Mutating a minibinder against UPF0235 protein GXZ75_10815

The target is the bacterial UPF0235 protein GXZ75_10815.

Target sequence: MSVINISEKDGKVTFKVKVQPRASKNELAGILGDEVKIRITAPPVDGEANKGVIRFFADLFQVPKAAVTIVSGLSSRSKTVEISGVNTSEVLKVLKK

Starting binder sequence: SPGRIYTAAEREEGFRRLRRWSREQVRAAKKSYRELGDTKRRVLRYLRRALAFMRARAREVQLTRRMVRALERILERGIRDLEAA

Predicted complex (target, then binder):
């Protein structure tokens, strides 16, 4: 029974993400605890993983890259991501399939 | 909330929050197009959706017509700027 830690304030949705870099493809990989697990192809070096995370969610939610922000965990596999211009219902529908 | 009467102070606070949000959407769309490699089509579609989202939120917080028009001008200006880019 996994419960995503998700909140919404001022037209922005925030949730926790666990990142697996150097994967063979970009994909949602389920829920791990209260975090959304994702796999990204980018290596875990020089901000490439962070760019990969931003591109992944921008494409997934069809928002501009600047609408996606990593608000904490820039140097960690456990990150908090904020997406502007979406609501909680939209995010949950996509993240839980 | 449908059915609830909002005070003038609540309406003003809702307006300020939605104005800030609207300006942020324009800034994000422009940065994404100019600096981050997003297509013009993607950022324009996003701003058109932002306009619809703003209108829905404005109805929920019972903004006045004048307030809604001010917010529309922000997003519409952003759309025009990107269309011309």
């Amino acid at each position: 029974m996994s419960v995503i830690n998700i909140s919404e304030k001022d037209g922005k949705v925030t949730f926790k993400v666990k990142v697996q870099p150097r994967a063979s493809k970009n994909e949602l990989a389920g829920i791990l605890g209260d975090e959304v697990k994702i796999r990204i192809t980018a290596p875990p070096v020089d901000g490439e993983a962070n760019k990969g995370v931003i591109r992944f969610f921008a494409d997934l939610f069809q928002v501009p890259k600047a609408a996606v922000t990593i608000v904490s965990g820039l140097s960690s596999r456990s990150k908090t991501v904020e997406i502007s211009g979406v609501n909680t219902s939209e995010v949950l529908k996509v993240l839980k399939k | 909330s449908p059915g609830r009467i909002y005070t003038a102070a609540e309406r003003e606070e809702g307006f300020r929050r939605l104005r800030r949000w609207s300006r942020e959407q324009v800034r994000a769309a422009k940065k994404s197009y100019r600096e981050l490699g997003d297509t013009k089509r993607r950022v324009l579609r996003y701003l058109r959706r932002a306009l619809a989202f703003m209108r829905a939120r404005a109805r929920e917080v019972q903004l006045t017509r004048r307030m809604v028009r001010a917010l529309e001008r922000i997003l519409e200006r952003g759309i025009r700027d990107l269309e011309a880019a």

All structures and outcomes described here are computed predictions that have not been verified by measurement.

The first variant makes the mutation A50Q in helix 2 of the binder, where the alanine has no lasting contact with the target. Carrying A50Q, the binder is predicted to attach more firmly. The glutamine lies against target G85 and hydrogen bonds to its backbone, so the gain probably comes from spanning a gap that alanine cannot. This variant becomes the parent sequence, the best design so far, on which new variants are built and against which they are judged.

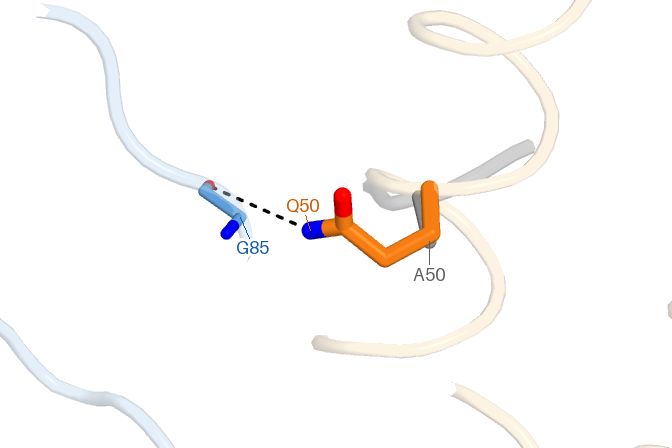
A50Q beside target G85, with the old side chain in gray, the new one in orange and the target in blue. Only one of the repeated predictions is pictured each time, with dashes for its possible hydrogen bonds; the text counts only contacts that most of the models share.

L36Y changes a helix 1 leucine that rests against target K65 and A66 and hydrogen bonds to K65 through its own backbone. According to the model, L36Y severely compromises binding. The tyrosine keeps the K65 interactions but loses A66, which suggests that a flat ring fits here less well than a branched aliphatic side chain.

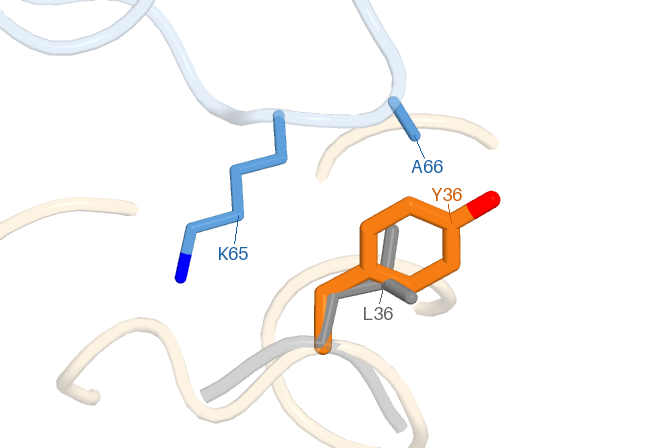
L36Y with target K65 and A66.

S32F/L36Q replaces the same leucine along with S32, a helix 1 residue that touches target P64 and hydrogen bonds to the backbone of A66. Compared with the parent sequence, this variant ranks far lower for predicted binding. The model finds no reliable placement for the binder. Phenylalanine lacks the serine hydroxyl and may crowd a close approach, but its effect cannot be separated from that of L36Q.

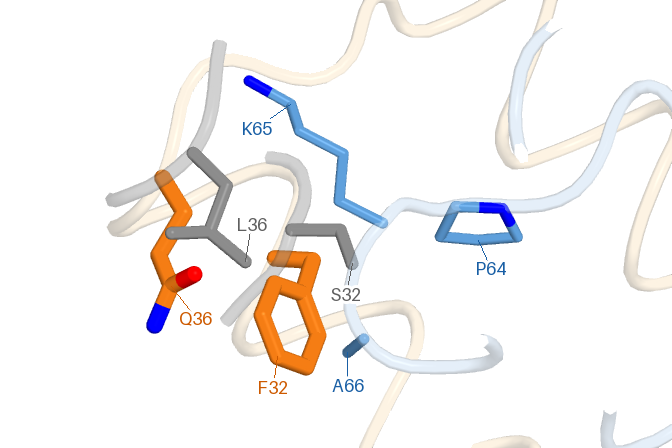
S32F/L36Q with target P64, K65 and A66.

D38L/R49W alters the binder's loop and helix 2. In the loop, D38 lies against target P64 and K65 and hydrogen bonds to the K65 backbone, while R49 only grazes target F61 and G85. With D38L/R49W, the computed affinity falls sharply. The bound arrangement is too uncertain to show new contacts. Loss of the loop's hydrogen bond and the bulk of tryptophan are both possible causes.

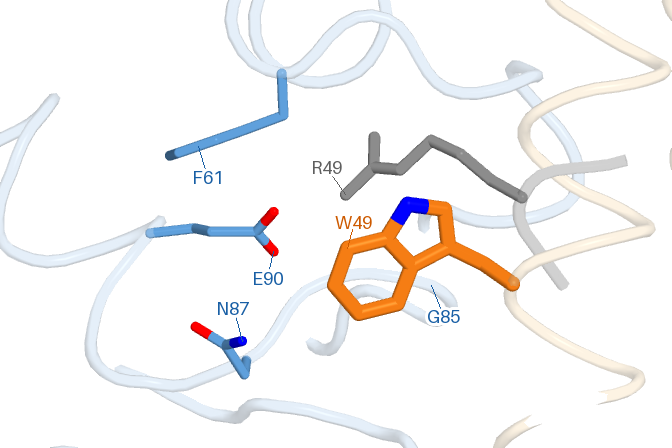
R49W with target F61, G85, N87 and E90.

D38E/Y46G lengthens the loop aspartate and removes the side chain of Y46 in helix 2. That tyrosine covers target V63, P64 and G85 and hydrogen bonds to the backbone of S84. Carrying both mutations, the binder is expected to attach far less firmly. No dependable complex emerges. Glycine would give up the ring's packing and could destabilize the helix, although D38E may also contribute.

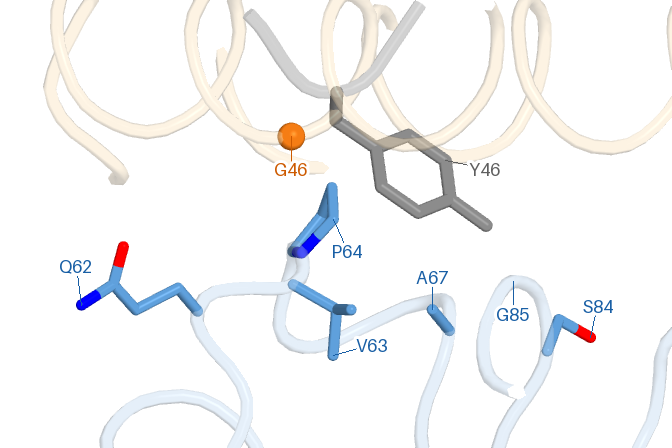
Y46G with target Q62, V63, P64, A67, S84 and G85.

D38Y/V43M changes two binder residues that touch target P64, the loop aspartate and a valine in helix 2. In the prediction, the pair appears to weaken binding greatly. The binder's position is unresolved, so it is only an inference that two larger side chains overfill the space around the proline.

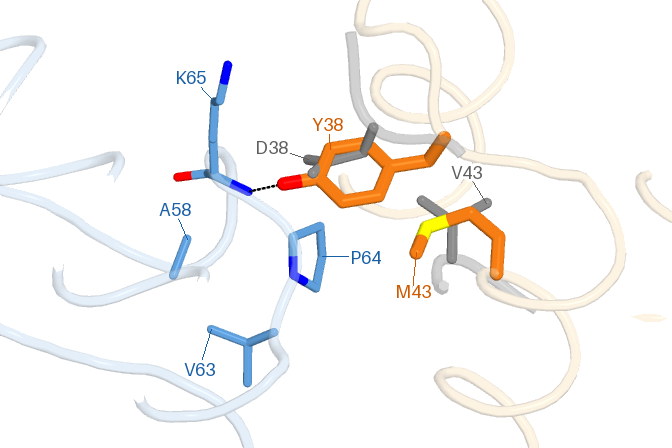
D38Y/V43M with target A58, V63, P64 and K65.

D38E/R49L revisits the aspartate that holds the backbone of target K65 and the arginine that brushes target F61 and G85. Against the parent sequence, the variant ranks far lower for modelled binding. Again there is no trustworthy bound structure. Glutamate preserves the charge, so side-chain length may matter in the loop, but the loss of the arginine could also be responsible.

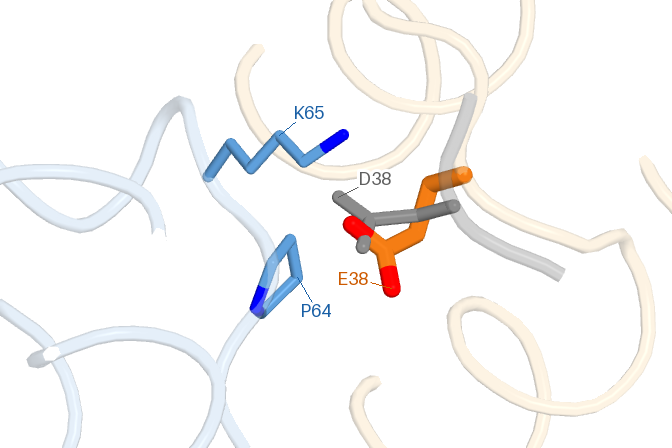
D38E with target P64 and K65.

R49E changes that arginine alone, reversing the charge of a residue in only glancing contact with target F61 and G85. With R49E, the predicted affinity falls. The glutamate makes no persistent contact with the target. Binder R49 forms a salt bridge with target E90 in the starting design, so a negative charge here may be repelled by that nearby acid.

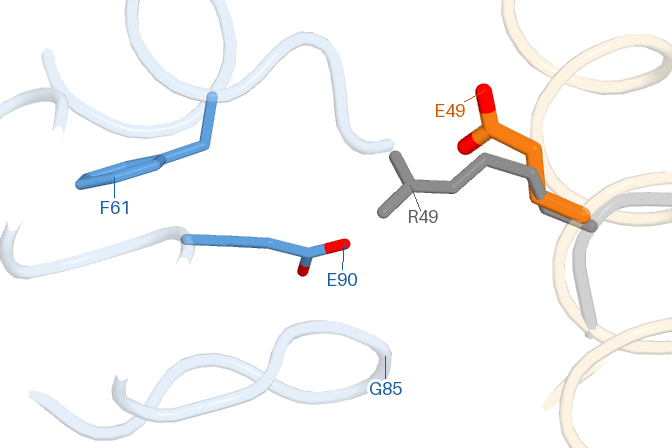
R49E with target F61, G85 and E90.

Y46I replaces only the tyrosine that spans target V63, P64, S84 and G85. Carrying Y46I, the binder is predicted to hold the target much less firmly. Isoleucine touches target Q62, V63 and P64 but does not reach S84 or G85. Elsewhere, binder A28 gains contact with target P64 as binder V43 loses it, and binder R42 gains hydrogen bonds to the target backbone at A58 and V63. These additions apparently cannot make up for the shape and reach of tyrosine.

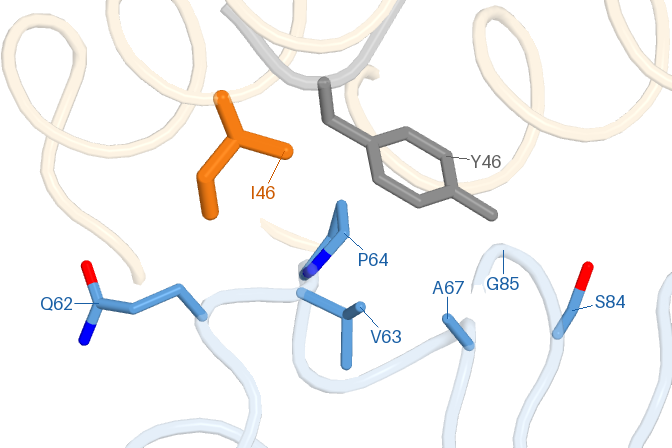
Y46I with target Q62, V63, P64, A67, S84 and G85.

S32L/Y46M changes one residue in each binder helix, both of which touch target P64 and hydrogen bond to the target backbone. According to the model, the pair badly compromises binding. No well-defined complex is found. Both mutations exchange a hydroxyl-bearing residue for a nonpolar one, suggesting that hydrophobicity alone does not satisfy this surface.

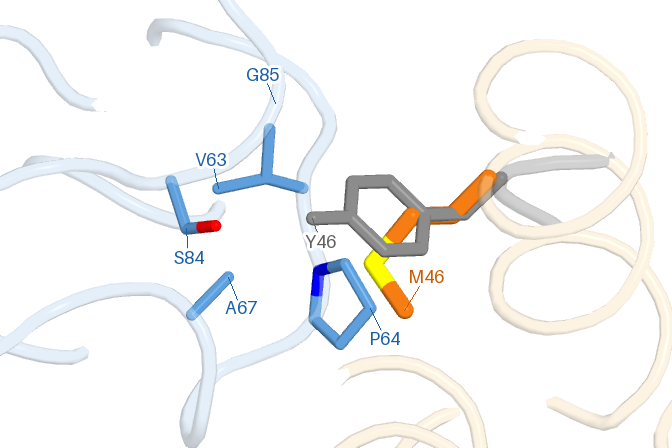
Y46M, with the variant laid onto the pose of the parent sequence, beside target V63, P64, A67, S84 and G85.

R42K/Y46E replaces the same tyrosine together with R42, a helix 2 residue that forms a salt bridge with target D59. Relative to the parent sequence, this variant ranks far lower for predicted binding. The model cannot settle on a binding position. Lysine keeps the positive charge, whereas glutamate would put a charge against nonpolar target V63 and P64. Y46E is therefore the likelier cause, though it is not tested alone.

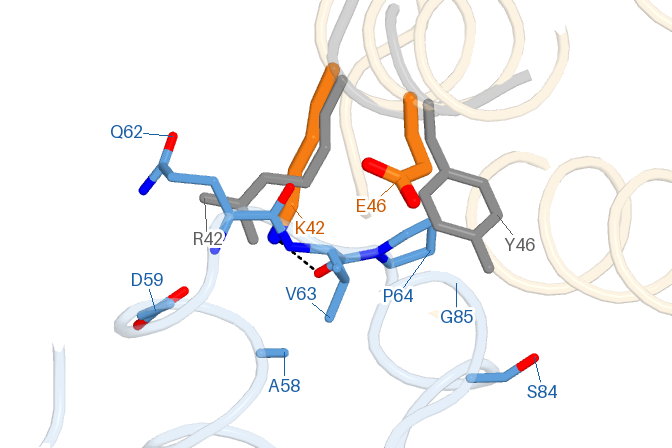
R42K/Y46E with target A58, D59, Q62, V63, P64, S84 and G85.

A28W enlarges a helix 1 alanine that sits against target A66. With A28W, the modelled affinity drops. The tryptophan keeps A66 and also reaches target S84, so the contacts alone do not explain the result. The rigid indole may simply be too bulky to sit comfortably here.

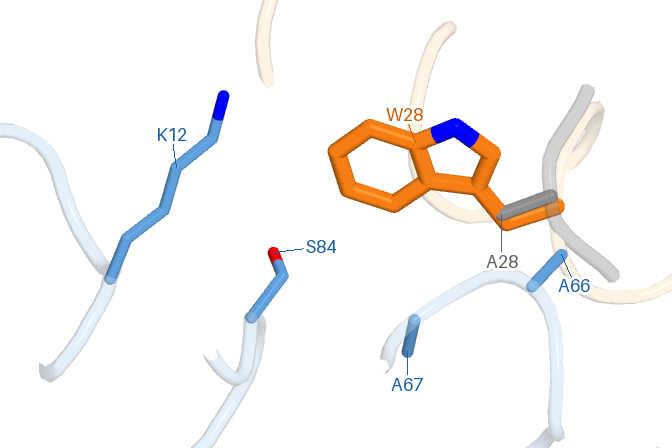
A28W with target K12, A66, A67 and S84.

R42Y/F53R changes two helix 2 residues, the arginine paired with target D59 and a phenylalanine resting on target G11. Carrying R42Y/F53R, the binder is expected to attach more firmly. Y42 lies along target Q62 and V63 and hydrogen bonds to the backbone at A58 and V63. R53 forms a salt bridge with target E90 and a hydrogen bond to the G85 backbone.

The neighbors adjust as well. Binder D38 gains a salt bridge with target K65, while binder V43 leaves target P64 and binder Y46 leaves target S84 and G85. Either the tyrosine's mix of packing and hydrogen bonding or the arginine's charge pairing could account for the gain. Both mutations join A50Q in the parent sequence.

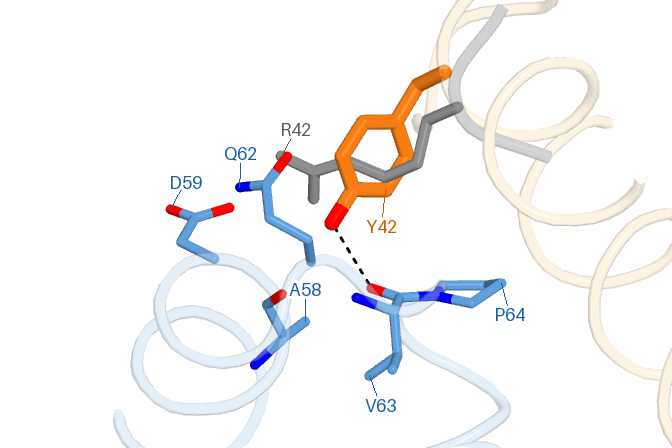
R42Y with target A58, D59, Q62, V63 and P64.

Q25L replaces a helix 1 glutamine that hydrogen bonds to target S84. In the prediction, Q25L appears to impair binding severely. Leucine only skims target S84 and G85. Binder D38 also loses its salt bridge with target K65, while binder Q50 regains a hydrogen bond to the target G85 backbone that had lapsed in the parent sequence. The serine probably needs a polar partner, which leucine cannot provide.

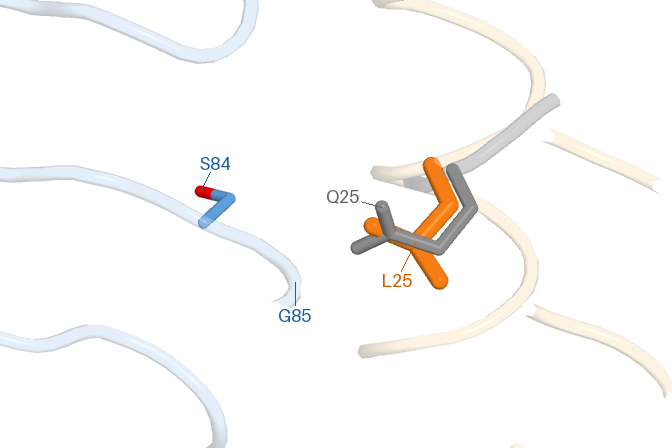
Q25L with target S84 and G85.

L36D puts an acid in place of the leucine that lies against target K65 and A66. Benchmarked against the parent sequence, the variant ranks far lower for computed binding. Aspartate keeps the K65 interactions but loses A66, and binder D38 loses its packing and backbone hydrogen bond with target K65. New hydrogen bonds from binder W21 to target G11 and from binder Q50 to target G85 do not compensate. Since L36Y also loses A66, leucine's fit against that alanine is probably important.

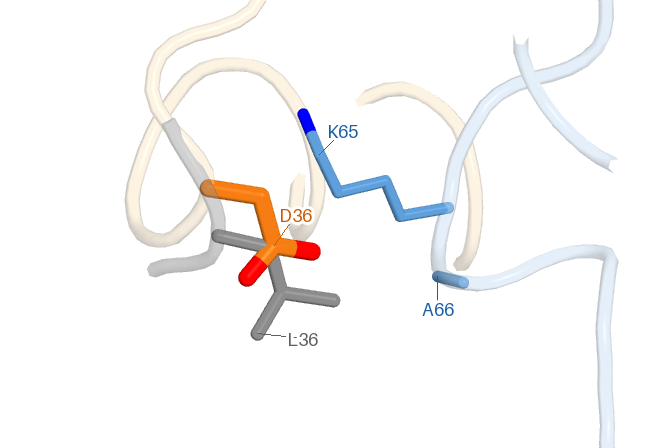
L36D with target K65 and A66.

Y42E/L51M replaces the tyrosine that engages target A58, Q62 and V63, along with a helix 2 leucine that has no regular target contact. With Y42E/L51M, the predicted affinity falls. Neither new residue holds on to the target, although binder Q50 again recovers its hydrogen bond to target G85. Losing the tyrosine's interactions is the simplest explanation, but an effect of L51M on the binder's fold cannot be excluded.

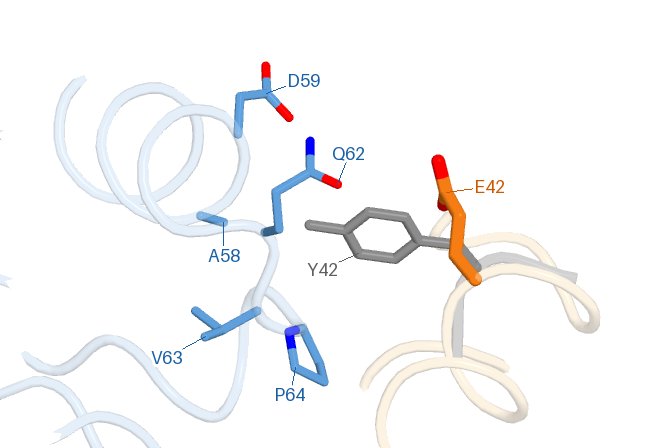
Y42E with target A58, D59, Q62, V63 and P64.

A28L/Q50Y changes the helix 1 alanine beside target A66 and the helix 2 glutamine, which in the parent sequence only brushes target G85. Carrying A28L/Q50Y, the binder is predicted to attach more firmly. L28 covers both target A66 and A67, while Y50 remains in marginal contact with G85. Binder R20 gains a salt bridge with target D10, and binder W21 gains hydrogen bonds to the same residue. The salt bridges from binder E24 to target K12 and from binder D38 to target K65 disappear.

Leucine plausibly suits the two target alanines better than the bulkier tryptophan does, but neither mutation in this pair is tested alone. Both are carried into the parent sequence.

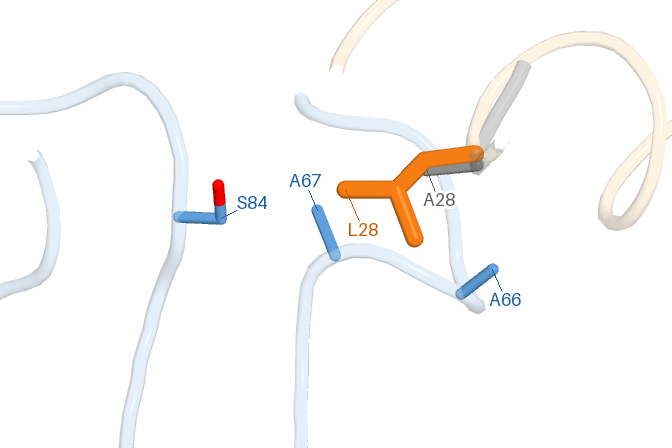
A28L with target A66, A67 and S84.

D38N/Y46F removes the charge from the loop residue bound to target K65 and the hydroxyl from the tyrosine resting on target V63 and P64. According to the model, the pair weakens binding, so the parent sequence is kept. N38 and F46 make the same contacts as the residues they replace, leaving the result without a clear structural explanation. Weaker attraction to the target lysine is one possibility.

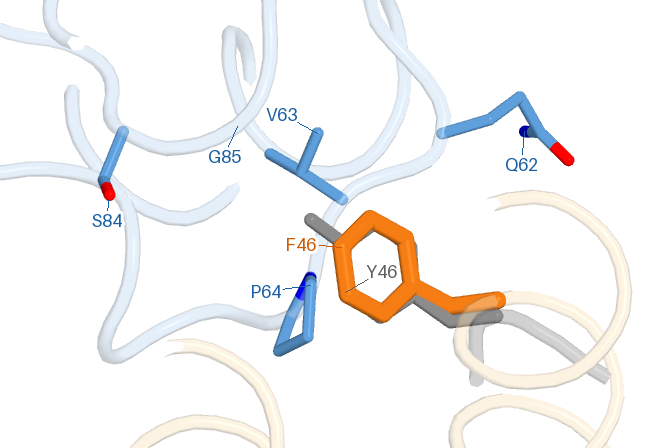
Y46F with target Q62, V63, P64, S84 and G85.

The best design overall carries A28L/R42Y/Q50Y/F53R, where Q50Y supersedes the earlier A50Q to give a net change of A50Y. It ranks far above the starting binder for predicted binding, and its interface is modelled with confidence.

Final binder sequence: SPGRIYTAAEREEGFRRLRRWSREQVRLAKKSYRELGDTKRYVLRYLRRYLARMRARAREVQLTRRMVRALERILERGIRDLEAA

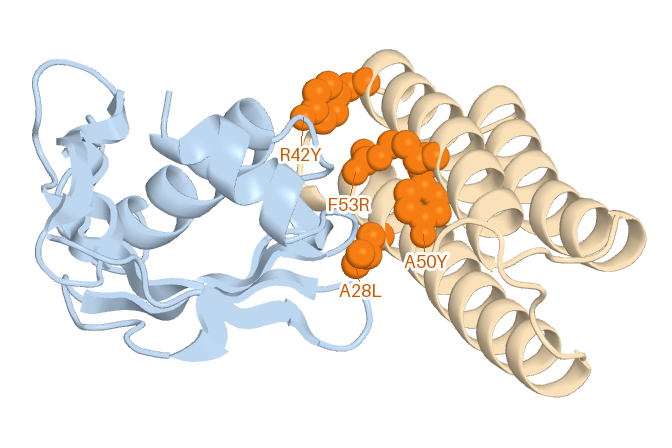
The final complex, with the target in pale blue, the binder in pale orange and the side chains that differ from the start as orange spheres.

The predictions favor a binder that closes around target residues Q62 to A67, combining snug packing with hydrogen bonds to the exposed backbone. On binder helix 1, they favor leucine at position 36 against target K65 and A66, and a polar glutamine at 25 for target S84. The best design also has a medium-sized nonpolar leucine at 28, a small hydrogen-bonding serine at 32 and an aspartate at loop position 38, although the support for these comes from paired mutations.

On binder helix 2, the predictions favor tyrosines at 42 and 46, which together cover target Q62, V63 and P64. Arginines appear to suit binder position 49, which ends up bonded to the backbone of target Q62, and position 53, which pairs with target E90. Binder R20 and W21 extend the interface to target D10 and G11. Glutamine and tyrosine at binder position 50 each appear in a variant with better predicted binding, but the tyrosine makes little direct contact.

The predictions disfavor tyrosine or aspartate at binder position 36, leucine at 25, isoleucine at 46, tryptophan at 28 and glutamate at 49. Every pair of mutations that disturbs binder S32 or D38 also lowers predicted binding, so those residues are best left in place.